# Substitutions in an antibody Fv directed at an Hpt domain

The target was an Hpt domain-containing protein from Alphaproteobacteria: MNSIRDTFFEECEELLESLVEGLSAMETNAEDMDVVNAVFRAVHSIKGGAGAFGLDRLVNFAHTFETVMDKVRSHELAVDEKLMKLFHRSGDQLSDLVEAERDGRDVNDEVALML

The starting heavy-chain and light-chain variable domains were: VH: DVQLQESGPSLVKPSQTLSLTCSVTGDSIALGSWSWIRKFPGNRLEYMGYVGFDGYAYYNPSLKSRISITRDTSKNQYYLDLNSVTTEDTATYYCANLLGYYWGQGTLVTVSA VL: DIVLTQSPATLSVTPGNSVSLSCRASQSISNKLHWYQQKSHESPRLLIKAASTLMSGIPSRFSGSGSGTDFTLSINSVETEDFGMYFCQQSRSNPRTFGGGTKLEIK

Computed backbone of the complex, before any changes:
């Protein structure tokens, strides 16, 4: 039987897959706000769930990522190759943080500092 | 020991709004995502939609103009509203968590004049 | 929408024999295919998650395989308690969708 905590992490895996797909779509469709909003919503949902479980490291990183995504949505930040590389690295770091919180491990958060 | 229980009317007239409640015990609904699924006569299942951790809902596009899924974390309940029903909405309605581990027992709703 | 096609629609089997149930997706869904059992007057019960992960409390005679578009639920040595409906469900794309079901009945 899965605990509600295990269920949260399983939902996060689905959200992370959606994030990866959205970021890939953004590389060629960054002006399509439906694509950008899908990325934003995946990060936002992970943040919301992490907040409900008191997972502060995950909340803080997701919030930073979300803030950068919001600047893209509001056209304050142009999407270029450099930013997309940062977004993909941020997605990988978010995935690592989710796994670390599930397993009770420490992680390197250097990507959050770069944002 | 998470438990889900559907409640609401068993008979609704065409053109009215079907409103159902799912009451959840054993854990907080703020800690998960929660779905409505229905089974038509003839054993066809339809995934209607779900509400997530942040209260955002996703709806099946076939129902998008008619469906609303909301929650009240203080009551530990989430809700289905389906507007403008027809006899084709007659089905057994289930609440379940998103990943399918916990299901209510189901409630038959008949839409009839 | 991703269409899941289950076959056969009905499968008659003598207890003790083994069966395989097919679910085919209209496009790749990776391993995001889940199997449910529903007996008369009961709610669906999750048997297999992510194509092949057997849920806790489900007998080991159930197994799942496949990825992409072709998926199989296998039941080795069917028991009388196994008769009922079996549904596949995908979670790869919204809307989430179910297959049309396979009825497993006694021969």
């Amino acid at each position: 039987m899965n605990s509600i905590r295990d269920t949260f992490f399983e939902e996060c895996e689905e959200l992370l897959e959606s994030l990866v797909e959205g970021l890939s779509a953004m590389e060629t469709n960054a002006e399509d706000m439906d694509v950008v909003n899908a990325v934003f919503r995946a990060v936002h949902s992970i943040k919301g769930g992490a907040g409900a479980f008191g997972l502060d490291r995950l909340v803080n990183f997701a919030h930073t990522f979300e803030t950068v995504m919001d600047k893209v949505r509001s056209h304050e930040l142009a999407v270029d190759e450099k930013l997309m590389k940062l977004f993909h690295r941020s997605g990988d770091q978010l995935s690592d943080l989710v796994e670390a919180e599930r397993d009770g491990r420490d992680v390197n958060d250097e990507v959050a500092l770069m944002l | 020991d998470v438990q889900l229980q559907e409640s609401g009317p068993s008979l609704v007239k065409p053109s009215q709004t079907l409103s159902l409640t799912c009451s959840v015990t054993g854990d907080s609904i703020a800690l998960g995502s929660w779905s409505w699924i229905r089974k038509f006569p003839g054993n066809r299942l339809e995934y209607m939609g779900y509400v997530g951790f942040d209260g955002y809902a996703y709806y099946n596009p076939s129902l998008k103009s008619r469906i609303s899924i909301t929650r009240d974390t203080s009551k530990n309940q989430y809700y289905l509203d389906l507007n403008s029903v027809t006899t084709e909405d007659t089905a057994t309605y289930y609440c379940a968590n998103l990943l399918g581990y916990y299901w209510g027992q189901g409630t038959l709703v008949t839409v009839s004049a | 929408d991703i269409v899941l096609t289950q076959s056969p629609a009905t499968l008659s089997v003598t207890p003790g024999n083994s069966v395989s149930l097919s679910c085919r997706a209209s496009q790749s869904i990776s391993n995001k295919l889940h199997w449910y059992q529903q007996k008369s007057h009961e709610s669906p019960r999750l048997l297999i998650k992510a194509a092949s992960t057997l849920m806790s409390g489900i007998p080991s005679r159930f197994s799942g395989s496949g990825s992409g578009t072709d998926f199989t639920l296998s039941i080795n040595s069917v028991e009388t308690e196994d008769f009922g409906m079996y549904f596949c469900q995908q979670s790869r794309s919204n809307p989430r969708t179910f297959g049309g079901g396979t009825k497993l009945e006694i021969k």

Residues are numbered sequentially along each chain, not by an antibody scheme. All structures and binding effects were computed with a model, and none was measured.

The site was mostly helical. Target Glu10, Glu14, Glu17 and Glu21 formed salt bridges with light-chain Lys49, Arg96, Lys32 and Arg92, respectively. The heavy chain covered the target's N-terminal residues, Glu11 and a second stretch running from Arg41 to Phe53.

## Heavy-chain Y101L

In CDR-H3, Tyr101 lay against target Asn2 and Glu10 and hydrogen-bonded to both. Replacing it with leucine gave a large predicted loss. The model found no reliable placement for this candidate, so new contacts could not be read, but leucine offers neither a ring nor a hydroxyl.

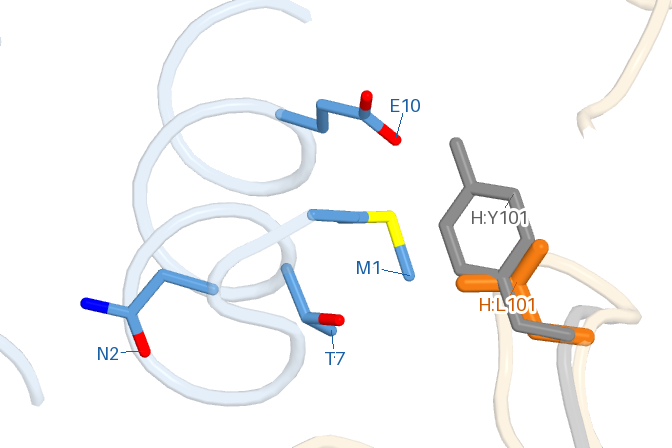
Heavy-chain Y101L, with the old side chain in gray, the new one in orange, and target Met1, Asn2, Thr7 and Glu10 in blue. Here and below, any dashes link polar atoms that lie close in one sampled model; the text goes by what most predictions agree on, which may be fewer bonds.

## Heavy-chain Y101H

The next candidate offered Asn2 and Glu10 a smaller, polar ring in place of the same tyrosine. Computed binding dropped sharply, and the pose was again uncertain. Histidine can form hydrogen bonds but may lack the reach needed here.

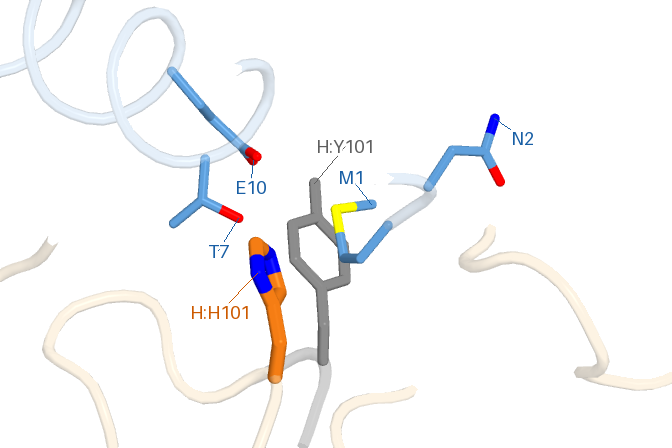
Heavy-chain Y101H near target Asn2, Thr7 and Glu10.

## Heavy-chain F53L

Phe53 in CDR-H2 rested on target Phe8, Glu11 and Gly49. With leucine there, the candidate was predicted to bind better and became the current lead. Leu53 touched Phe8, Ser45 and Gly49, while heavy-chain Trp34 reached target Ile4 and Tyr101 lost its bond to Asn2. A smaller hydrophobic side chain may sit more easily between these helices.

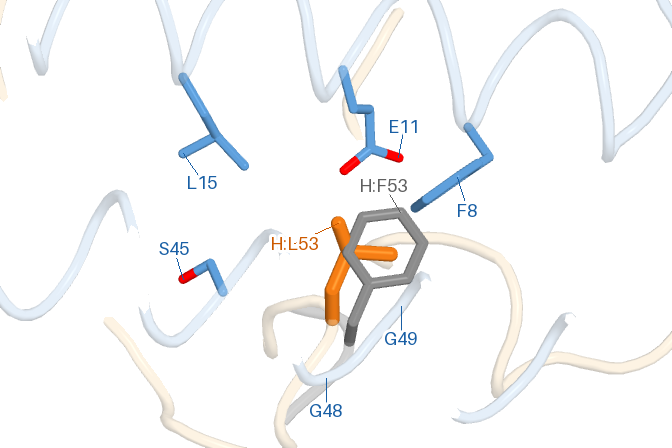
Heavy-chain F53L among target Phe8, Glu11, Ser45 and Gly49.

## Heavy-chain D27S

In CDR-H1, Asp27 lay against target Ile4. Serine was computed to be favorable and was carried forward. It kept that contact, although heavy-chain Trp34 left Ile4, and Tyr58 and Tyr102 lost hydrogen bonds to Arg41 and the Asn2 backbone. The contacts do not explain the gain; removing a negative charge beside a hydrophobic residue, on an acidic target, may have helped.

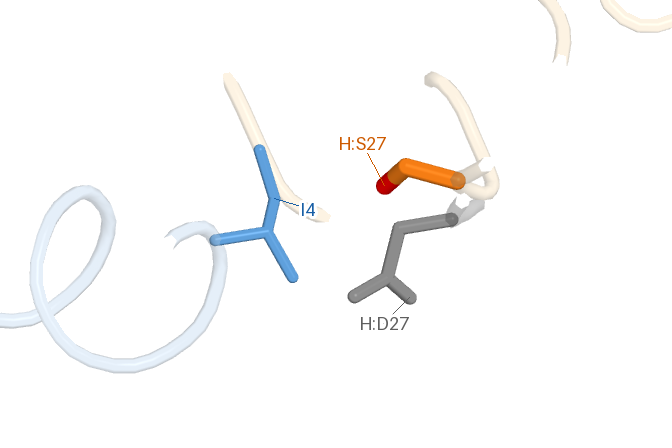
Heavy-chain D27S beside target Ile4.

## Heavy-chain D54E

Asp54 in CDR-H2 hydrogen-bonded to target His44 and touched Ser45. Lengthening it to glutamate produced a candidate that scored below the current lead. Glu54 still touched His44 but bonded to the Gly48 backbone instead, suggesting that the extra methylene carried the carboxylate past its preferred partner.

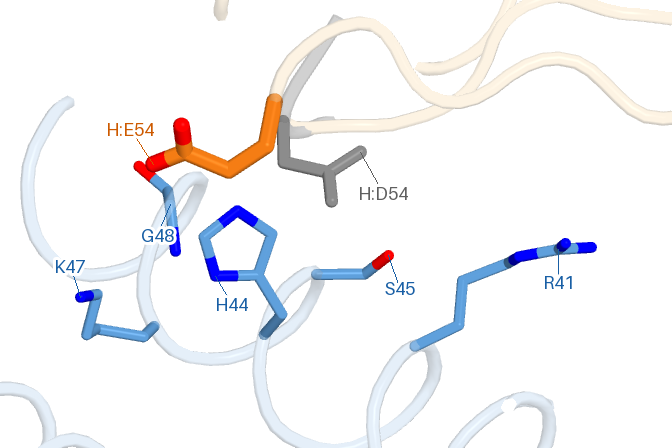
Heavy-chain D54E with target His44, Ser45 and Gly48.

## Heavy-chain Y101F

This substitution removed only the hydroxyl of Tyr101, which in the current lead touched and hydrogen-bonded to target Glu10. Computed binding went down. Phe101 contacted Met1, Thr7 and Glu10 without that bond, and heavy-chain Asp54 lost its bond to His44. The loss was milder than with leucine or histidine on the starting design, so ring and hydroxyl probably both contributed.

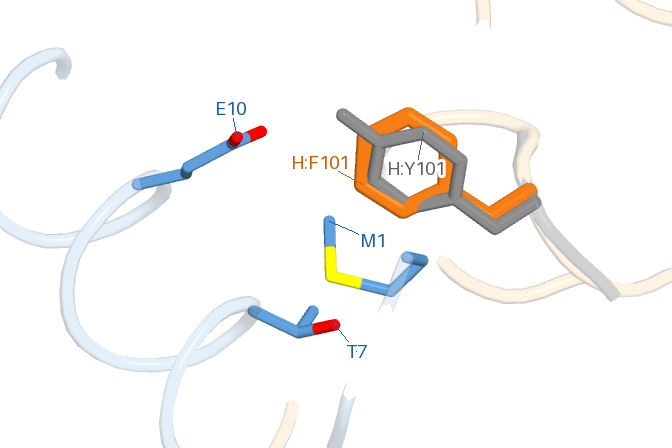
Heavy-chain Y101F near target Met1, Thr7 and Glu10.

## Heavy-chain L99F + Y102W

Two CDR-H3 residues were enlarged together: Leu99, which lay on target Thr7, Glu10 and Glu11, and Tyr102, which hydrogen-bonded to Ser3. The pair brought a predicted gain and joined F53L and D27S in the current lead.

Phe99 added Glu14 to the leucine's contacts, and Trp102 spread over Asn2, Ser3 and Ile4. Elsewhere in the heavy chain, Trp34 regained Ile4, Tyr58 regained Arg41 and Leu98 touched Glu11, while Ser33 lost its backbone bond to Glu11. Broader surface coverage was the likely benefit, though this candidate could not apportion the credit.

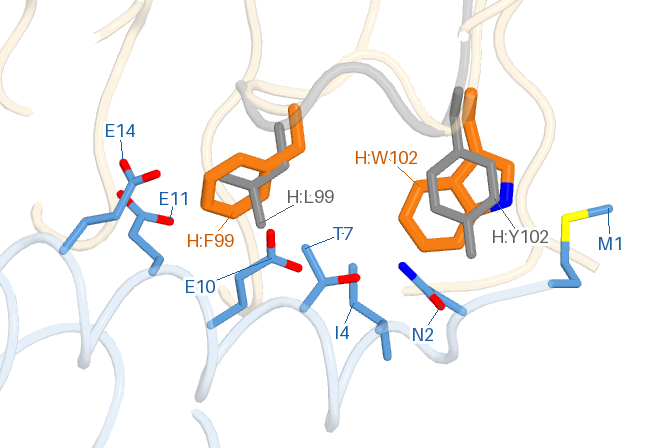
Heavy-chain L99F + Y102W along target Asn2, Ile4, Thr7, Glu10, Glu11 and Glu14.

## Heavy-chain D54L

Asp54 now formed a salt bridge with target Arg41, in addition to its His44 bond and Ser45 contact. Leucine, similar in shape but nonpolar, was computed to be strongly unfavorable. It touched His44 and Gly48 without either polar interaction, and heavy-chain Tyr58 also released Arg41. Added packing by heavy-chain Tyr56 and Trp102 apparently could not replace the carboxylate.

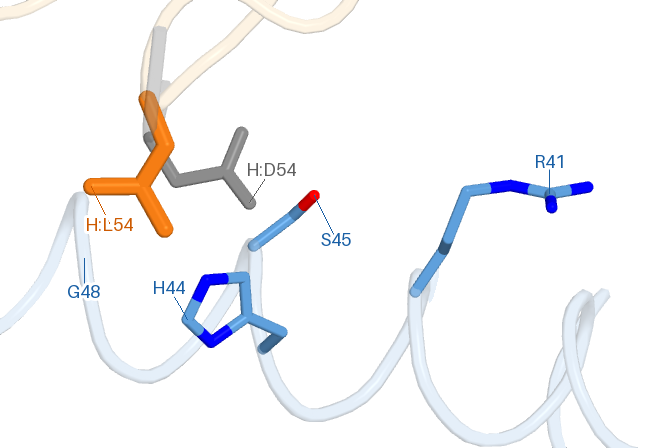
Heavy-chain D54L with target Arg41, His44, Ser45 and Gly48.

## Heavy-chain D54S

Serine put a small, neutral, polar group where Asp54 had engaged Arg41, His44 and Ser45. The candidate was predicted to bind worse. Ser54 merely touched His44, and the Tyr58 bond to Arg41 disappeared. Polarity seemed better tolerated than leucine, but the position appeared to prefer aspartate's combination of charge and length.

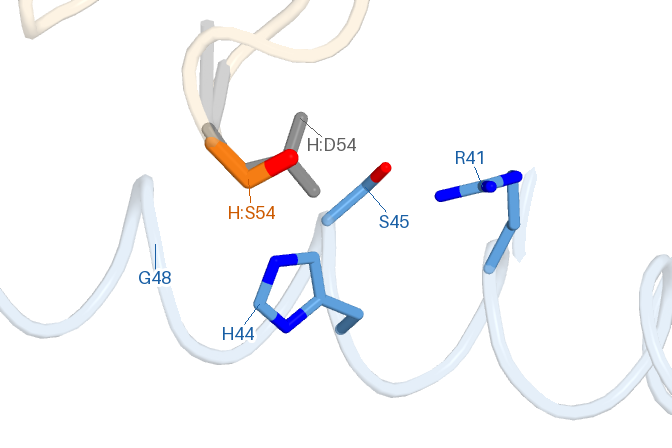
Heavy-chain D54S near target Arg41, His44 and Ser45.

## Heavy-chain L53R + D54A

This candidate replaced Leu53, by then touching target Phe8, Glu11, Ser45 and Gly49, and stripped the carboxylate that linked Asp54 to Arg41 and His44. A large predicted loss followed. Arg53 formed a salt bridge with Glu11 and hydrogen bonds to Thr7, while Ala54 kept only a His44 contact. Burying arginine and losing aspartate could each have outweighed the new bonds.

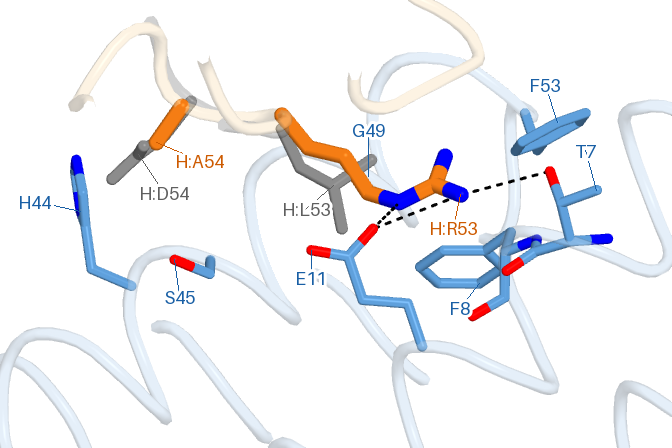
Heavy-chain L53R + D54A among target Thr7, Phe8, Glu11, His44 and Gly49.

## Light-chain S56D

Ser56 in CDR-L2 only grazed target Met1. Aspartate left computed binding essentially unchanged and was not kept. It hydrogen-bonded to the Met1 backbone, but an exposed bond to a probably mobile terminus may offer little advantage over bonding to water.

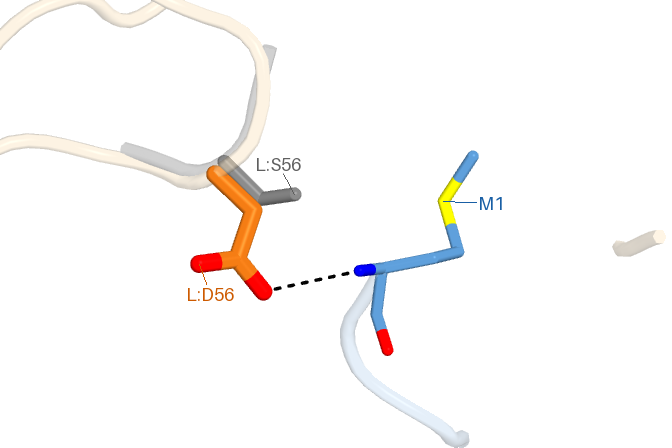
Light-chain S56D beside target Met1.

## Heavy-chain L53V + Y101K

Valine shortened Leu53 in its niche between target Phe8 and Gly49, while lysine replaced Tyr101, which bonded to Asn2 and Glu10 and touched Thr7. The candidate scored far below the current lead. Val53 contacted only Leu15, and Lys101 scarcely reached Thr7 or Glu10 despite its complementary charge. Heavy-chain Leu31 and Trp34 also left Ile4, suggesting a shifted interface that could not be assigned to either substitution alone.

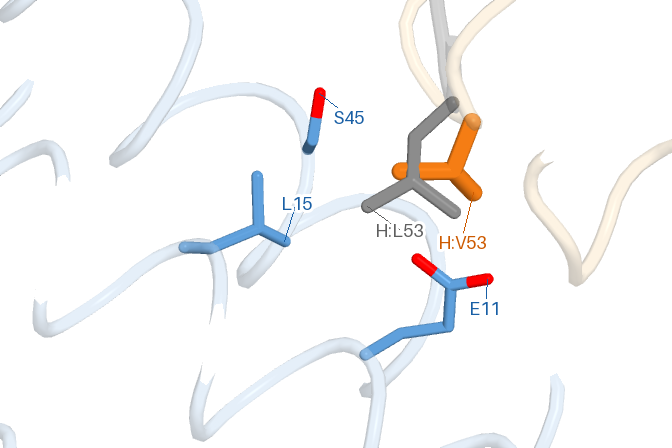
Heavy-chain L53V near target Glu11, Leu15 and Ser45, with the old binder superimposed on the new pose.

## Heavy-chain L53T

Threonine introduced a short, polar side chain where Leu53 met Phe8, Glu11, Ser45 and Gly49. Computed binding fell steeply. Thr53 bonded to the Ser45 backbone and touched Gly49 but did not reach Phe8. Neighboring Asp54 traded its Arg41 and His44 interactions for a bond to Ser45, so the cost probably extended along the loop.

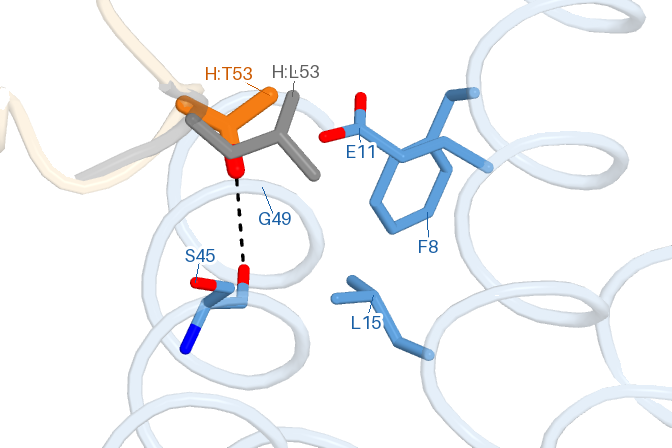
Heavy-chain L53T among target Phe8, Glu11, Ser45 and Gly49.

## Heavy-chain L53I

Isoleucine presented the same four target residues with an isomer of Leu53. The result was a large predicted loss. Ile53 kept Phe8 and Glu11 but lost Ser45 and Gly49, and Asp54 no longer bonded to His44. Like valine and threonine, isoleucine branches at the beta carbon, which may fit this position poorly; leucine and the original phenylalanine branch farther out.

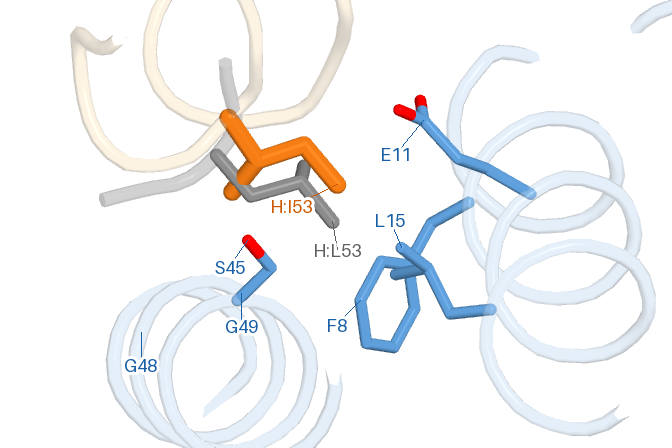
Heavy-chain L53I among target Phe8, Glu11, Ser45 and Gly49.

## Heavy-chain W102S

Trp102, covering target Asn2, Ser3 and Ile4, was cut back to serine. This was computed to be unfavorable. Ser102 made no lasting contact, and although heavy-chain Val2 reached Ile4, Trp34 lost it. That supported a role for a large ring here, without showing that tryptophan alone had caused the earlier paired gain.

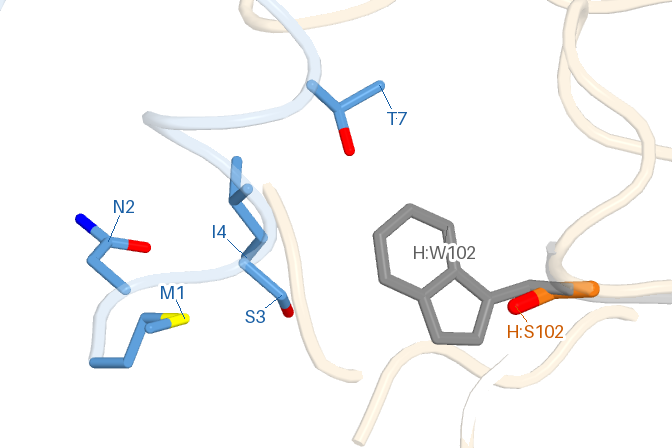
Heavy-chain W102S near target Asn2, Ser3 and Ile4.

## Light-chain S56F

Phenylalanine added bulk where Ser56 brushed target Met1. The candidate scored about level with the current lead, which was retained. Phe56 settled against Met1, while heavy-chain Tyr58 and Tyr101 lost their bonds to Arg41 and Asn2. As with aspartate, engaging Met1 seemed to bring no net benefit.

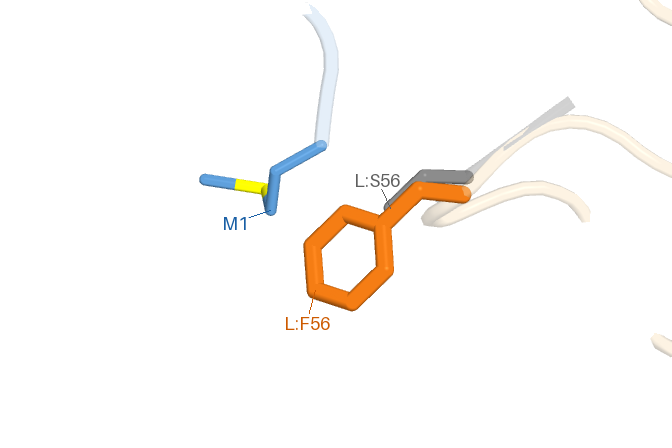
Light-chain S56F beside target Met1.

## Heavy-chain L53I + Y58W

Isoleucine again replaced Leu53 at Phe8, Glu11, Ser45 and Gly49, now with tryptophan replacing Tyr58, a hydrogen-bond partner of target Arg41. The pair was predicted to bind much worse. Ile53 touched only Phe8 and Gly49, Trp58 found no stable partner, and Asp54 lost its His44 bond. L53I alone had caused a large predicted loss, so the effect of Y58W remained unclear.

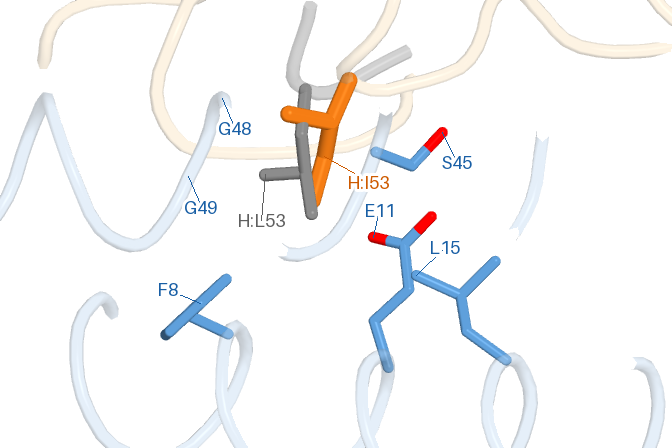
Heavy-chain L53I near target Phe8, Glu11, Ser45 and Gly49.

## Heavy-chain L31I

Leu31 in CDR-H1 occupied a hydrophobic patch formed by target Ile4, Ala52 and Phe53. With isoleucine, computed binding went down. All three contacts persisted, so they do not explain the result. Heavy-chain Tyr58 and Tyr101 lost their bonds to Arg41 and Asn2, but that had also happened with the neutral light-chain S56F. A subtle difference in fit was one possibility.

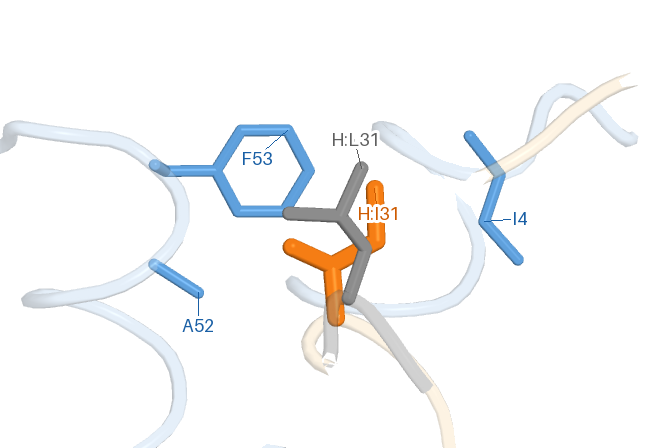
Heavy-chain L31I against target Ile4, Ala52 and Phe53.

## The resulting design

The best design carried heavy-chain D27S + F53L + L99F + Y102W and the original light chain. Its interface was modelled with confidence, and it was predicted to bind far better than the start.

Its sequences were: VH: DVQLQESGPSLVKPSQTLSLTCSVTGSSIALGSWSWIRKFPGNRLEYMGYVGLDGYAYYNPSLKSRISITRDTSKNQYYLDLNSVTTEDTATYYCANLFGYWWGQGTLVTVSA VL: DIVLTQSPATLSVTPGNSVSLSCRASQSISNKLHWYQQKSHESPRLLIKAASTLMSGIPSRFSGSGSGTDFTLSINSVETEDFGMYFCQQSRSNPRTFGGGTKLEIK

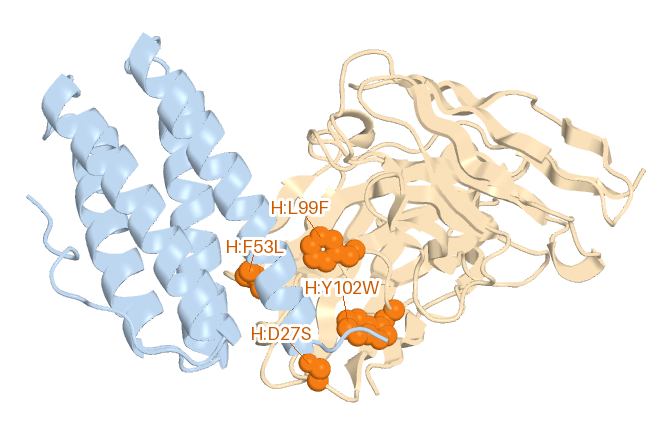
The whole final complex, with the target in pale blue, the binder in pale orange and the side chains that differ from the start as orange spheres.

## What the target wants from a binder

Around target Ile4, the predictions favored leucine at heavy-chain 31, serine over aspartate at 27 and a large ring at 102. Along Thr7, Glu10 and Glu11, they favored tyrosine at heavy-chain 101, with phenylalanine at 99 supported only in combination with Trp102. In CDR-H2, they favored Leu53 between target Phe8 and Gly49, and Asp54 facing Arg41 and His44. The light chain's lysines and arginines kept their salt bridges to the target's glutamates, though they were never varied.

The predictions argued against beta-branched residues at heavy-chain 53, isoleucine at 31, a longer or uncharged residue at 54, and giving up the tyrosine at 101. Extra contacts with target Met1 earned nothing, and new hydrogen bonds did not rescue candidates that disturbed the fit of CDR-H2.